# A nanobody on the Phe48 helix of a bacterial acetyltransferase

The target is a GNAT family N-acetyltransferase from Anaerococcus, and the sequence shown may be one domain of it. Enzymes of this family move an acetyl group from acetyl-CoA onto another molecule.

Target: MYRQENPRIYIEKINRQTAMDLKYWGKFEDPRLSGYNYGDLSDFEINFWYNSVSTPRKRYFAVKKSEDDRFIGFLGLKNYNPLTKRSKLGIVFDPNYVSDGFGYEAMNQFLDYYFIVLKFKEMLLEVNLFNERAINLYKKLGFKECGYTSEIFENQKIDVDERYFEKKHDIIYSKILIMNLKKDDYYEL

The binder is a nanobody, a single antibody domain that usually grips its target with three loops, CDR1, CDR2 and CDR3.

Starting nanobody: QVQLQESGGGSVQPGGSLTLSCAASGYGASFLNRGWFRQAPGKENEGVAAIDSEDDKATYADSVKGRFTISRDNAKDTVYLRMNSLKPEDTAIYYCASDSSGVRPRLDFEYWGQGTQVTVSS

The predicted pose of the binder on its target:
């Protein structure tokens, strides 16, 4: 059982006011991570994003710093399925906060909520193969590789590294790792 | 691979109405979100309206709320922008756009049409 007496972060359901703070997030310089640069979004695009994550099939949460309530990340459950007790994780942090262990702390708090409070049995995720830092985080949390896929990559102007991408008919596809975590496996760590 | 074609632009008097259409083609086009953006002379591109592909939930810029309506015809992969109570400040080139899919993308709009002119003048 993971426990921290004075946690550095807390998690709450996201609201529109918090979502508008995405505009103050930092920026990744790596062009492969440009799709995570939420700070580049206009007010219109942020409102569209918030509306799109507030649907019945999704559950999104803000990660905030305990000391100043700063919005530093979000977690989302997609394909939210209360009958099968499975969903797909999305997780994004403000680029200014990615190196401080906040992802690991947030995920441990969230997984307790997910497995114990929501009583879900399995969490799935998809991660770009190039994102080795995220993959290492997921493995540290106990996620296991369970499949591969590919999708059209959002940045078509990158240099293609065939370890992580493939180009078919002038379209760049990202190689994607599918991972899962089951409740029983998480608590047996 | 997704191709977007706008139509329905033109000239109207203030208070008039126009409906813009955005037809999409290509595999999976019906699963992508669509939006309308506009650029007036000397101004930056701005978002006008967008519609979520999963539940048809619409988002509008404050400047057009109550006057513009975005809708989708899934059978034709076509998105519409009905513009009522048009004002001279609505004069712009209107672009249809769709997002792209990805593992952790920002929901920004990657594919763009060629644009259609809307002019509101007396």
């Amino acid at each position: 059982m993971y426990r921290q007496e004075n946690p550095r972060i807390y998690i709450e359901k996201i609201n529109r006011q918090t979502a508008m703070d995405l505009k103050y997030w930092g920026k990744f310089e790596d062009p492969r991570l440009s799709g995570y640069n939420y700070g580049d979004l206009s007010d219109f695009e942020i409102n569209f994003w918030y509306n799109s994550v507030s649907t019945p099939r999704k559950r999104y949460f803000a990660v905030k710093k305990s000391e100043d309530d700063r919005f530093i990340g979000f977690l989302g459950l997609k394909n939210y399925n209360p009958l099968t007790k499975r969903s797909k994780l999305g997780i994004v942090f403000d680029p200014n906060y990615v190196s401080d262990g906040f992802g690991y702390e947030a995920m441990n708090q969230f997984l307790d909520y997910y497995f114990i409070v929501l009583k879900f049995k399995e969490m799935l995720l998809e991660v770009n193969l190039f994102n080795e830092r995220a993959i290492n985080l997921y493995k540290k949390l106990g996620f296991k590789e369970c499949g591969y896929t590919s999708e059209i990559f959002e940045n078509q102007k990158i240099d293609v590294d065939e370890r992580y991408f493939e180009k078919k008919h002038d379209i760049i596809y990202s190689k994607i790792l599918i991972m899962n975590l089951k409740k029983d496996d998480y608590y047996e760590l | 691979q997704v191709q977007l074609q706008e139509s329905g632009g033109g000239s109207v008097q203030p208070g008039g109405s126009l409906t813009l259409s955005c037809a999409a083609s290509g595999y999976g086009a019906s699963f992508l979100n669509r939006g309308w953006f506009r650029q007036a002379p000397g101004k930056e591109n701005e978002g006008v309206a967008a519609i979520d592909s999963e539940d048809d939930k619409a988002t509008y810029a404050d400047s057009v709320k109550g006057r513009f309506t975005i809708s989708r015809d899934n059978a034709k992969d076509t998105v519409y922008l009905r513009m009522n109570s048009l004002k001279p400040e609505d004069t712009a080139i209107y672009y249809c756009a769709s997002d792209s899919s990805g593992v952790r993308p920002r929901l920004d709009f990657e594919y763009w049409g060629q644009g259609t002119q809307v002019t509101v003048s007396s």

Both chains are numbered sequentially as shown, not by an antibody scheme. Everything here is computed, not measured: the structures are models, and each mutant was ranked by how favorable a structure prediction model judged its interface to be.

## The site

The nanobody was modelled against a target helix carrying Phe44, Asn47, Phe48 and Asn51. Beside it lies a loop with Gly35, Tyr36 and Asn37, and beyond that are strands that include Glu151 and Ile171. The site is mixed: aromatic rings in the middle, acidic residues such as Asp40, Glu45 and Glu154 on one side, and basic Arg57 and Lys58 on another.

In the starting model, the binder's Asn33, Ala50, Thr59, Leu107 and Phe109 all lay against the target's Phe48, while Arg104 and Arg106 reached the Tyr36 loop.

## CDR2 and CDR3 beside Phe48 and Tyr36

The first mutant combined p.Asp52Leu in CDR2 with p.Arg104His in CDR3. Asp52 had only grazed the target's Phe48 and Ser52, while Arg104 had lain against Tyr36. The pair underperformed the starting design in silico, which therefore remained the incumbent. The model found no reliable placement for this mutant, so its contacts cannot explain the result, nor can the two changes be separated.

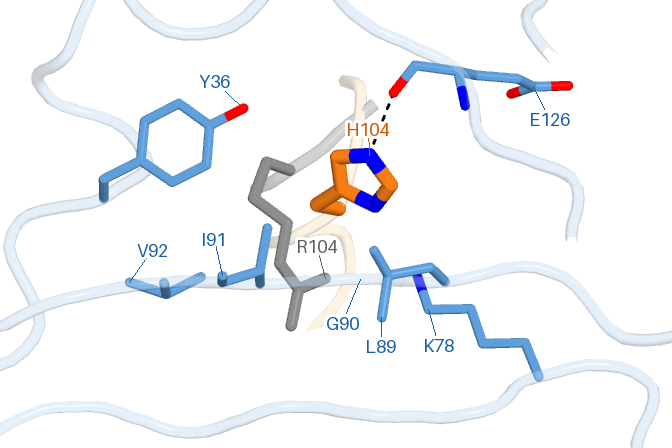
Close-up of p.Arg104His, with the old side chain in gray, the new one in orange and target residues including Tyr36, Lys78 and Glu126 in blue. These views use one predicted model apiece and draw its polar contacts as dashes; a bond that most other predictions lack is treated as absent in the text.

Next came p.Arg106Gln with p.Phe109Met, both in CDR3. The side chain of Arg106 had hydrogen-bonded to the backbone of the target's Ser34 and packed on Gly35 and Leu41; Phe109 had rested on Phe48. This mutant also underperformed in silico, and the incumbent stayed. Again no dependable pose emerged. Methionine lacks the aromatic ring that phenylalanine offered Phe48, which may have contributed.

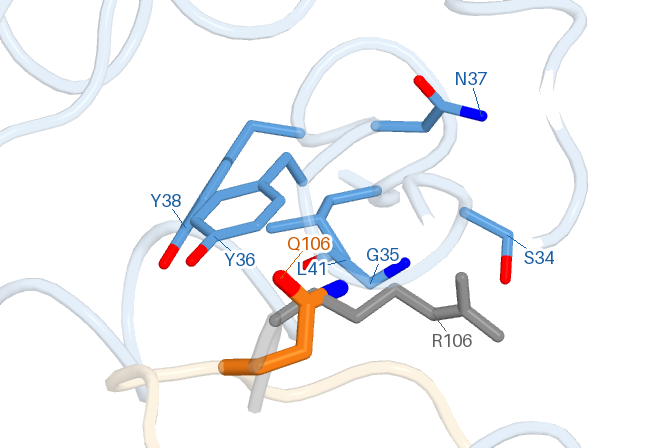
Close-up of p.Arg106Gln near the target's Ser34, Gly35, Asn37 and Leu41.

The third mutant returned to position 104 with p.Arg104Gly and added p.Asp55Glu in CDR2. Arg104 still lay on Tyr36, and Asp55 only brushed the target's Thr55. Together they outperformed the incumbent in silico and were carried forward. Glu55 now packed on Thr55, plausibly because glutamate is slightly longer than aspartate. Gly104 came no closer than a light approach to Glu154, and Arg106 lost its contact with Leu41. How much each change contributed is unknown.

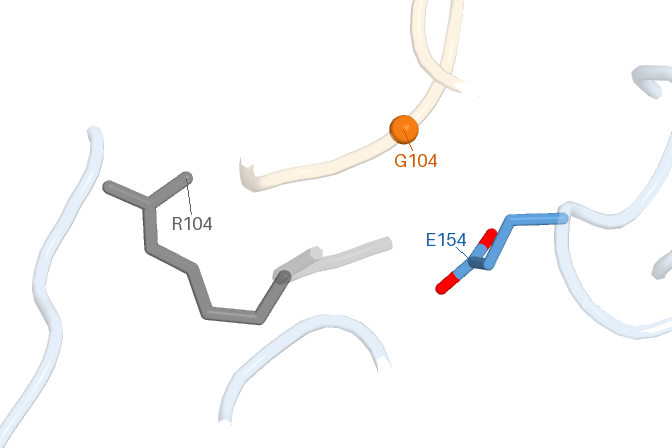
Close-up of p.Arg104Gly near the target's Glu154, with the old binder laid onto the new pose.

## Lys58, Glu45 and the strand isoleucines

p.Glu54Leu and p.Leu107Glu were tried together. Glu54, in CDR2, had formed a salt bridge with the target's Lys58, while Leu107, in CDR3, had lightly approached Leu41 and Glu45. The mutant underperformed by a wide margin in silico, leaving the incumbent in place. No trustworthy pose was available, but charge offers a likely reason: leucine cannot pair with Lys58, and a glutamate at 107 would bring a negative charge towards Glu45.

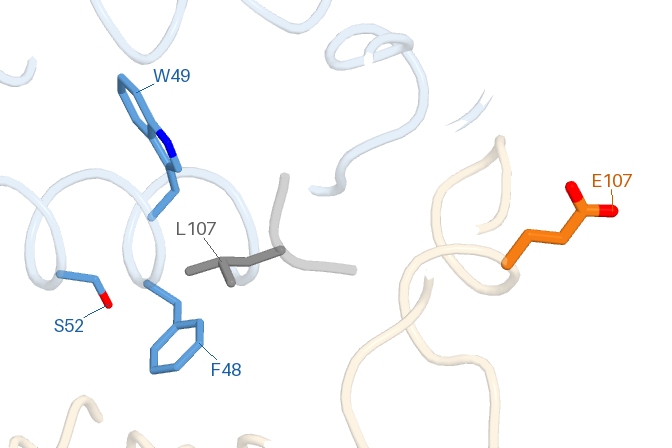
Close-up of p.Leu107Glu near the target's Phe48, Trp49 and Ser52, with the mutant laid onto the earlier design's pose.

Two tyrosines were then replaced, with p.Tyr27Leu in CDR1 and p.Tyr111Gly in CDR3. Tyr27 had packed on the target's Ile152 and Ile171; Tyr111 had skimmed Glu154 and Gln156. In silico this mutant fell far behind the incumbent, which was kept. The pose was too uncertain to read. Both changes removed an aromatic ring, and the loss of Tyr27's broad surface against the isoleucines is a reasonable suspect.

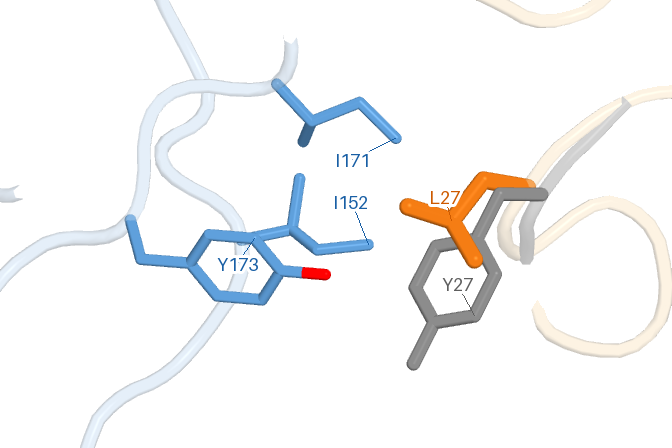
Close-up of p.Tyr27Leu near the target's Ile152, Ile171 and Tyr173, with the mutant laid onto the earlier design's pose.

The next pair was p.Asn33Asp in CDR1 and p.Val103Ile in CDR3. Asn33 had sat against the target's Phe48, and Val103 against Glu151. The mutant underperformed heavily in silico, so the incumbent did not change. With no reliable pose, the cause stays open, though Asp33 would have set a negative charge against a greasy aromatic ring.

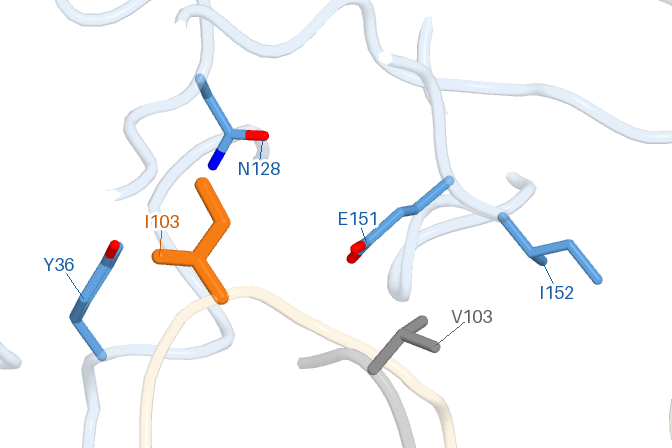
Close-up of p.Val103Ile near the target's Tyr36, Asn128, Glu151 and Ile152, with the mutant laid onto the earlier design's pose.

## The tip of CDR3

p.Asp108Arg was tested alone, so its effect could be read directly. Asp108 had hovered near the target's Leu41 and Glu45 without settling on either. The change outperformed the incumbent by a large margin in silico and became the new one. Arg108 still touched only lightly, now reaching Asp40 as well as Leu41 and Glu45, and Glu55 gained packing on Arg57. The likely reason is charge: a negative side chain near two acidic residues had given way to a positive one.

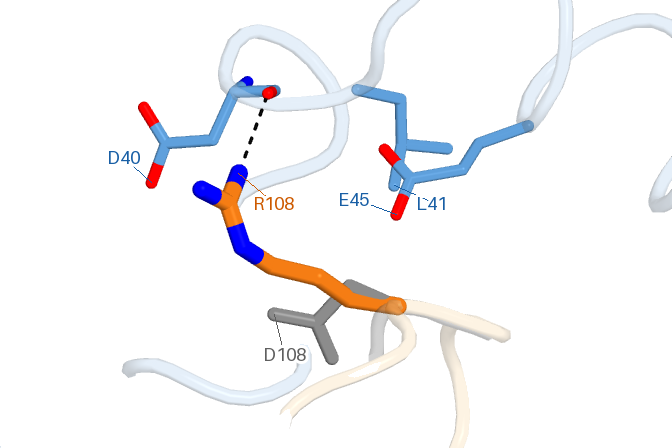
Close-up of p.Asp108Arg near the target's Asp40, Leu41 and Glu45.

p.Arg106Lys and p.Phe109Met followed. By this stage Arg106 had no lasting contact with the target, whereas Phe109 packed on Glu45 and Phe48, and its backbone hydrogen-bonded to Glu45. The mutant underperformed in silico and was set aside. Lys106 found no steady partner either. Met109 kept only a light touch on Phe48 and lost the backbone hydrogen bond, which suggests that the aromatic side chain helped hold this stretch in place.

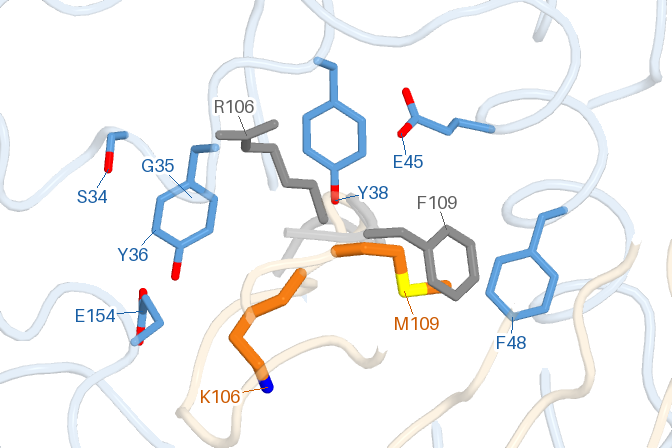
Close-up of p.Arg106Lys and p.Phe109Met near target residues including Tyr36, Glu45 and Phe48.

The following mutant joined p.Pro105Arg to p.Leu107Pro. Pro105 had packed on the target's Gly35 and Tyr36, and Leu107 had only approached Glu45. This pair outperformed the incumbent in silico and replaced it. The pose shifted: Arg105 formed a salt bridge with Glu151, despite lying near the like-charged Lys78, and Pro107 packed on Leu41, Phe48 and Trp49. The side chain of Arg106 also gained a hydrogen bond to the backbone of Asn37, while Glu55 lost its contacts with Thr55 and Arg57. Opposite charges meeting at Arg105 may have helped, but the pair leaves credit undivided.

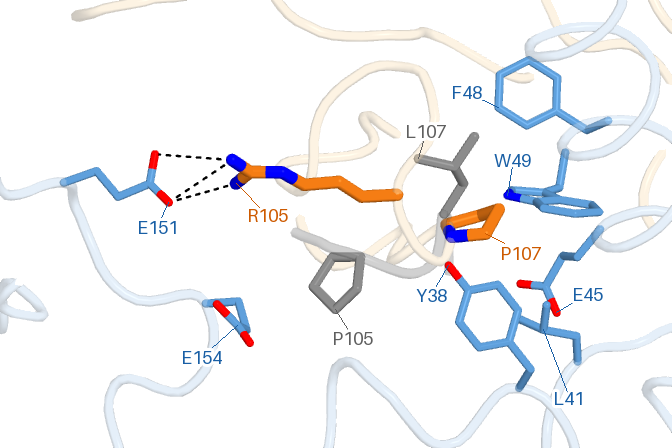
Close-up of p.Pro105Arg and p.Leu107Pro near target residues including Leu41, Phe48, Trp49 and Glu151.

## The helix face and the Asn37 loop

p.Thr59Arg in CDR2 was paired with p.Arg106Gly in CDR3. Thr59 had packed on the target's Phe44, Asn47 and Phe48 and hydrogen-bonded to Asn51. Arg106 now packed on Gly35, Tyr38 and Leu41, with hydrogen bonds from its side chain to the backbone of Asn37 and from its own backbone to Tyr38. The mutant trailed the incumbent by a wide margin in silico, and nothing was carried forward. Arg59 kept the packing but lost the hydrogen bond and came close to the target's Arg16, where like charges would repel. Gly106 kept only backbone hydrogen bonds, to Gly35 and Tyr38. The pose moved too, breaking the salt bridge between Arg105 and Glu151.

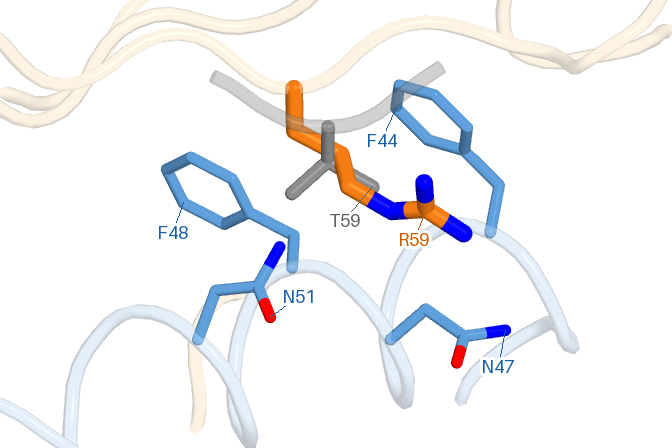
Close-up of p.Thr59Arg near the target's Phe44, Asn47, Phe48 and Asn51.

p.Lys57Ile and p.Arg106Ser came next. Lys57 had packed on the target's Asn51, with its side chain hydrogen-bonded to the backbone of Ser54; Arg106 made the contacts just described. This mutant outperformed in silico and became the incumbent. Ile57 packed on Asn51, Ser52 and Thr55. The side chain of Ser106 kept a hydrogen bond to the backbone of Asn37, and its backbone bonded to Gly35 and Tyr38. Glu55 gained a salt bridge with Lys58, although Arg105 lost the one with Glu151. Serine may suit the Asn37 loop because it is small yet still polar, but Ile57 could equally account for the gain.

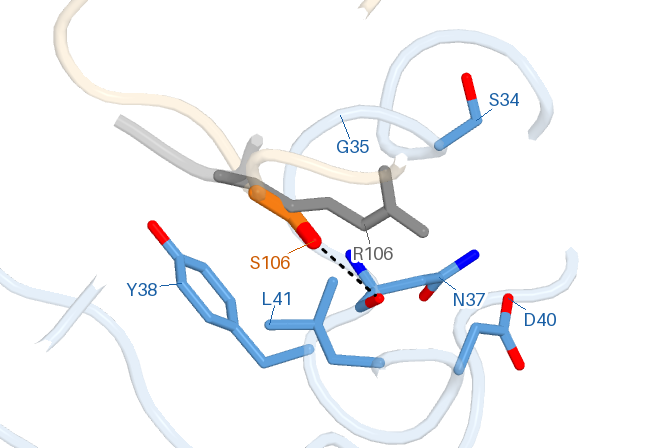
Close-up of p.Arg106Ser near the target's Gly35, Asn37, Tyr38 and Leu41.

## The acidic side: Glu154, Asp40 and Glu45

The next mutant carried p.Arg105Met and p.Phe109Tyr. Arg105 now packed on the target's Gly35, Tyr36 and Glu154, with a hydrogen bond to Tyr36 and a salt bridge to Glu154. Phe109 packed on Glu45 and Phe48, and its backbone bonded to Glu45. In silico the mutant underperformed badly, and the incumbent held. Met105 stayed on Gly35 and Tyr36 but, being uncharged, could not pair with Glu154. Tyr109 kept its packing on Glu45 while losing Phe48 and the backbone hydrogen bond.

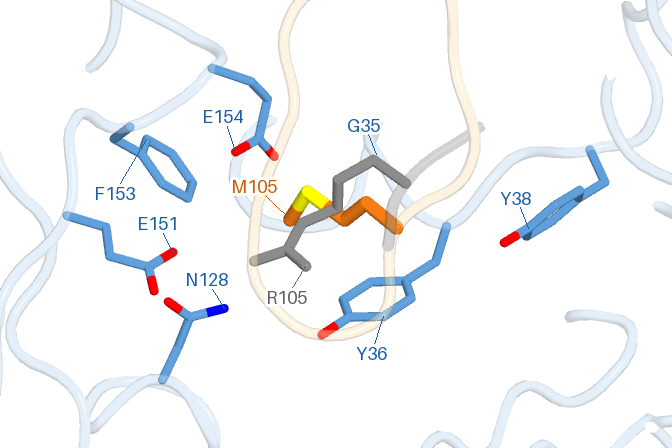
Close-up of p.Arg105Met near target residues including Gly35, Tyr36, Glu151 and Glu154.

p.Arg105Ser was then combined with p.Arg108Gly. Arg105 had the same contacts as before, and Arg108 packed on the target's Asp40. The pair underperformed in silico, so the incumbent was retained. Ser105 still packed on Gly35 and Glu154, and its backbone bonded to Tyr38, but the salt bridge was gone. Gly108 merely neared Leu41 and Glu45. Stripping two positive charges from an acidic neighborhood is the probable cost.

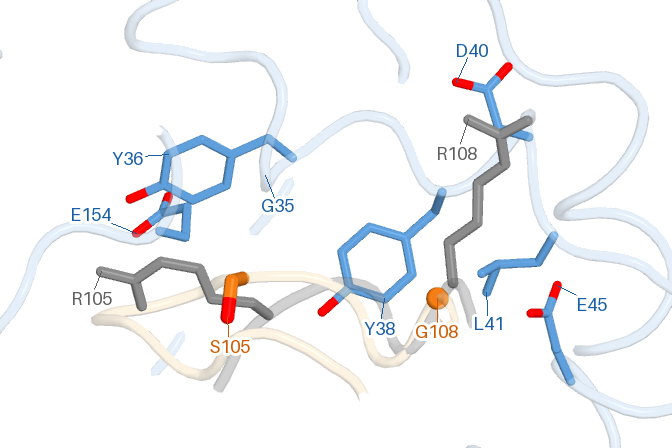
Close-up of p.Arg105Ser and p.Arg108Gly near target residues including Tyr36, Asp40, Glu45 and Glu154.

p.Ser100Arg and p.Arg108Lys tested the same side. Ser100 had lightly met the target's Glu154, and Arg108 had packed on Asp40. In silico the mutant performed on a par with the incumbent, which was not replaced. Arg100 packed on Glu154 and hydrogen-bonded to Ser34; Lys108 formed a salt bridge with Glu45 and bonded to the backbone of Asp40. Why these additions brought no predicted gain is unclear from the contacts, though lysine did preserve the positive charge at 108.

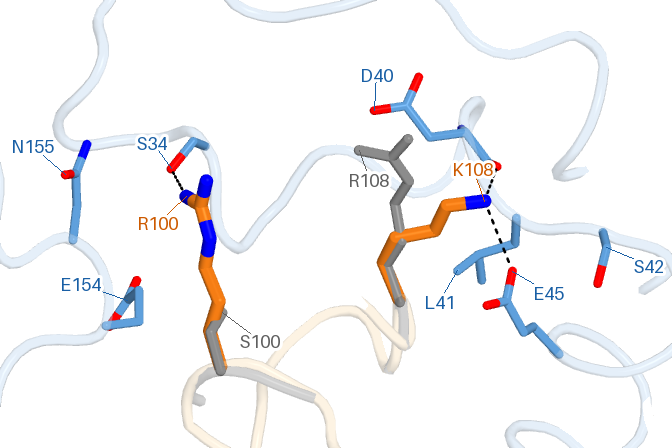
Close-up of p.Ser100Arg and p.Arg108Lys near target residues including Ser34, Asp40, Glu45 and Glu154.

## CDR1 at Phe48, and the edges of the loops

p.Asn33His and p.Ser100Gly were introduced together. Asn33 had packed on the target's Phe48, and Ser100 had brushed Glu154. There was no real difference from the incumbent in silico, and the incumbent stayed. His33 packed on Phe48 just as asparagine had, while Gly100 touched nothing steadily. Ser106 lost its side-chain hydrogen bond to the backbone of Asn37. An aromatic, polar histidine seems a fair match for Phe48.

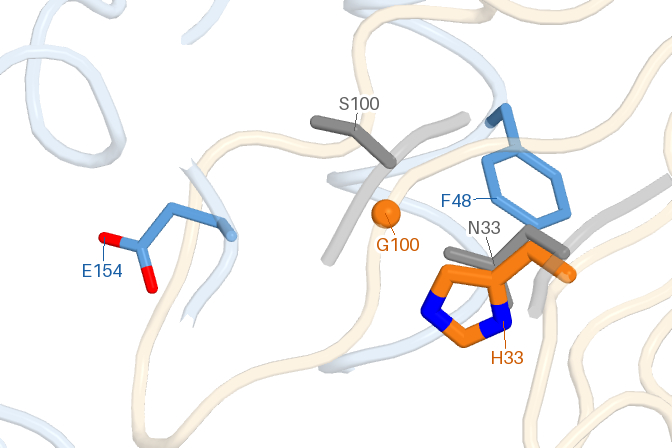
Close-up of p.Asn33His and p.Ser100Gly near the target's Phe48 and Glu154.

Position 33 changed again in p.Asn33Ile, alongside p.Arg105Lys. Asn33 lay on Phe48, and Arg105 held Tyr36 and Glu154 as before. This mutant underperformed in silico, and neither change was kept. Ile33 still packed on Phe48, and Lys105 preserved the salt bridge with Glu154 but not the hydrogen bond to Tyr36. Elsewhere, Arg108 left Asp40 and the backbone of Phe109 let go of Glu45. Ile33's loss of polarity may have mattered, but the contacts do not settle which change was to blame.

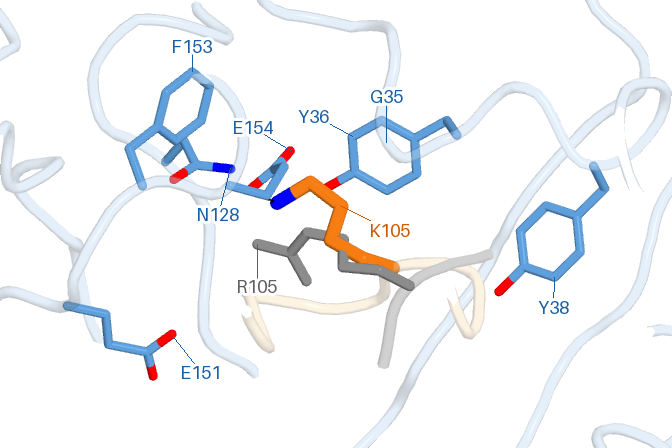
Close-up of p.Arg105Lys near target residues including Gly35, Tyr36, Glu151 and Glu154.

p.Ile57Val and p.Ser101Gly trimmed both loops. Ile57 had packed on the target's Asn51, Ser52 and Thr55, and Ser101 on Glu154. The mutant matched the incumbent in silico without displacing it. Val57 kept Asn51 and Ser52 but lost Thr55, as its smaller size would suggest, and Gly101 only grazed Glu154. Arg108 picked up a salt bridge with Asp40, which may have offset these losses.

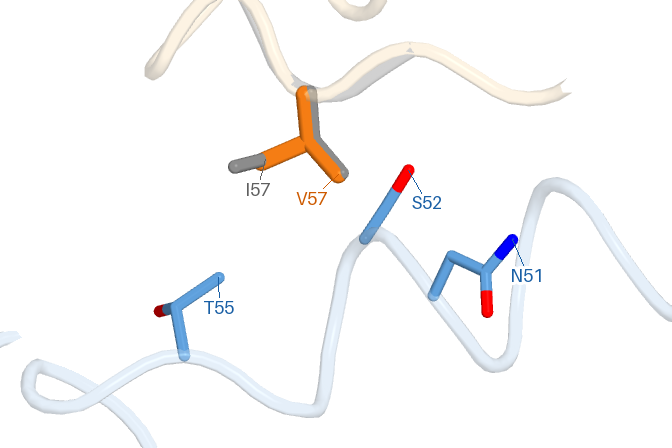
Close-up of p.Ile57Val near the target's Asn51, Ser52 and Thr55.

The last mutant enlarged two CDR2 residues with p.Ala50Val and p.Asp52Trp. Ala50 had packed on the target's Phe44 and Phe48, and Asp52 on Phe48. It underperformed the incumbent by a wide margin in silico. Val50 kept both phenylalanines, and Trp52 added Ser52 to Phe48. Yet Glu54 lost its salt bridge with Lys58, and Glu55 let go of Thr55. The bulk of tryptophan may have disturbed its neighbors.

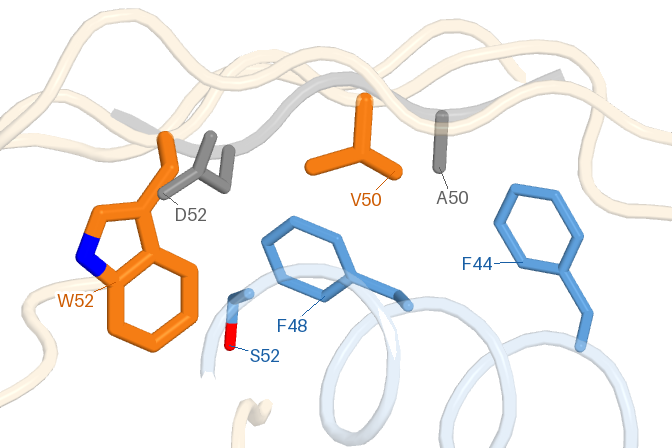
Close-up of p.Ala50Val and p.Asp52Trp near the target's Phe44, Phe48 and Ser52.

## The final design

The best design was therefore the mutant that introduced Ile57 and Ser106, which also carried Glu55, Gly104, Arg105, Pro107 and Arg108 from earlier rounds. It outperformed the starting nanobody by a wide margin in silico, with a confidently predicted interface.

Final nanobody: QVQLQESGGGSVQPGGSLTLSCAASGYGASFLNRGWFRQAPGKENEGVAAIDSEEDIATYADSVKGRFTISRDNAKDTVYLRMNSLKPEDTAIYYCASDSSGVGRSPRFEYWGQGTQVTVSS

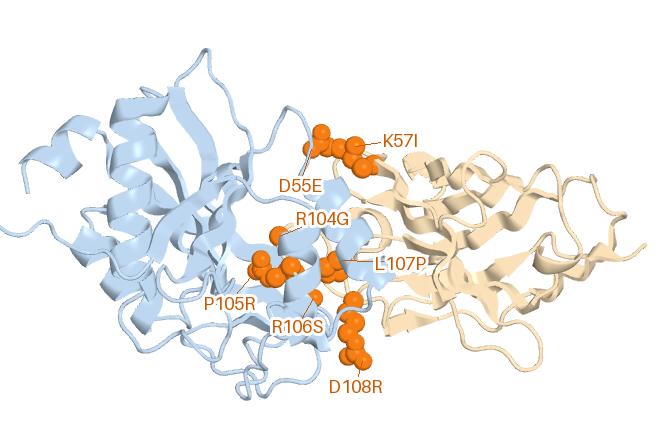
The whole final complex, with the target in pale blue, the binder in pale orange and the side chains that differ from the start as orange spheres.

## What this target wants from a binder

The predictions favor a positive side chain at binder position 108, facing the target's Asp40 and Glu45. This is the firmest lesson, since p.Asp108Arg was tested alone; lysine also held up in a pair. Arginine at 105 looks useful beside Glu154, although every replacement was tested with a second change.

Around Phe48, the predictions favor phenylalanine at 109, since methionine and tyrosine appeared only in mutants that lost ground. Asparagine or histidine seems suitable at 33, and Ala50 and Asp52 are best left alone. Proline at 107 and threonine at 59 fit the helix in the final model. Tyr27 is worth keeping against the isoleucines.

On the basic side, Glu54 and Glu55 suit Lys58, and a medium-sized hydrophobic residue, isoleucine or valine, suits position 57. Near the Asn37 loop, small polar Ser106 is favored over the alternatives tried, and Gly104 was accepted. Positions 100 and 101 seem tolerant.

What to avoid is negative charge facing Asp40 and Glu45, added positive charge near Arg16, and great bulk at 52. Except at 108, these preferences come from paired changes, so they are best treated as leads to test one at a time.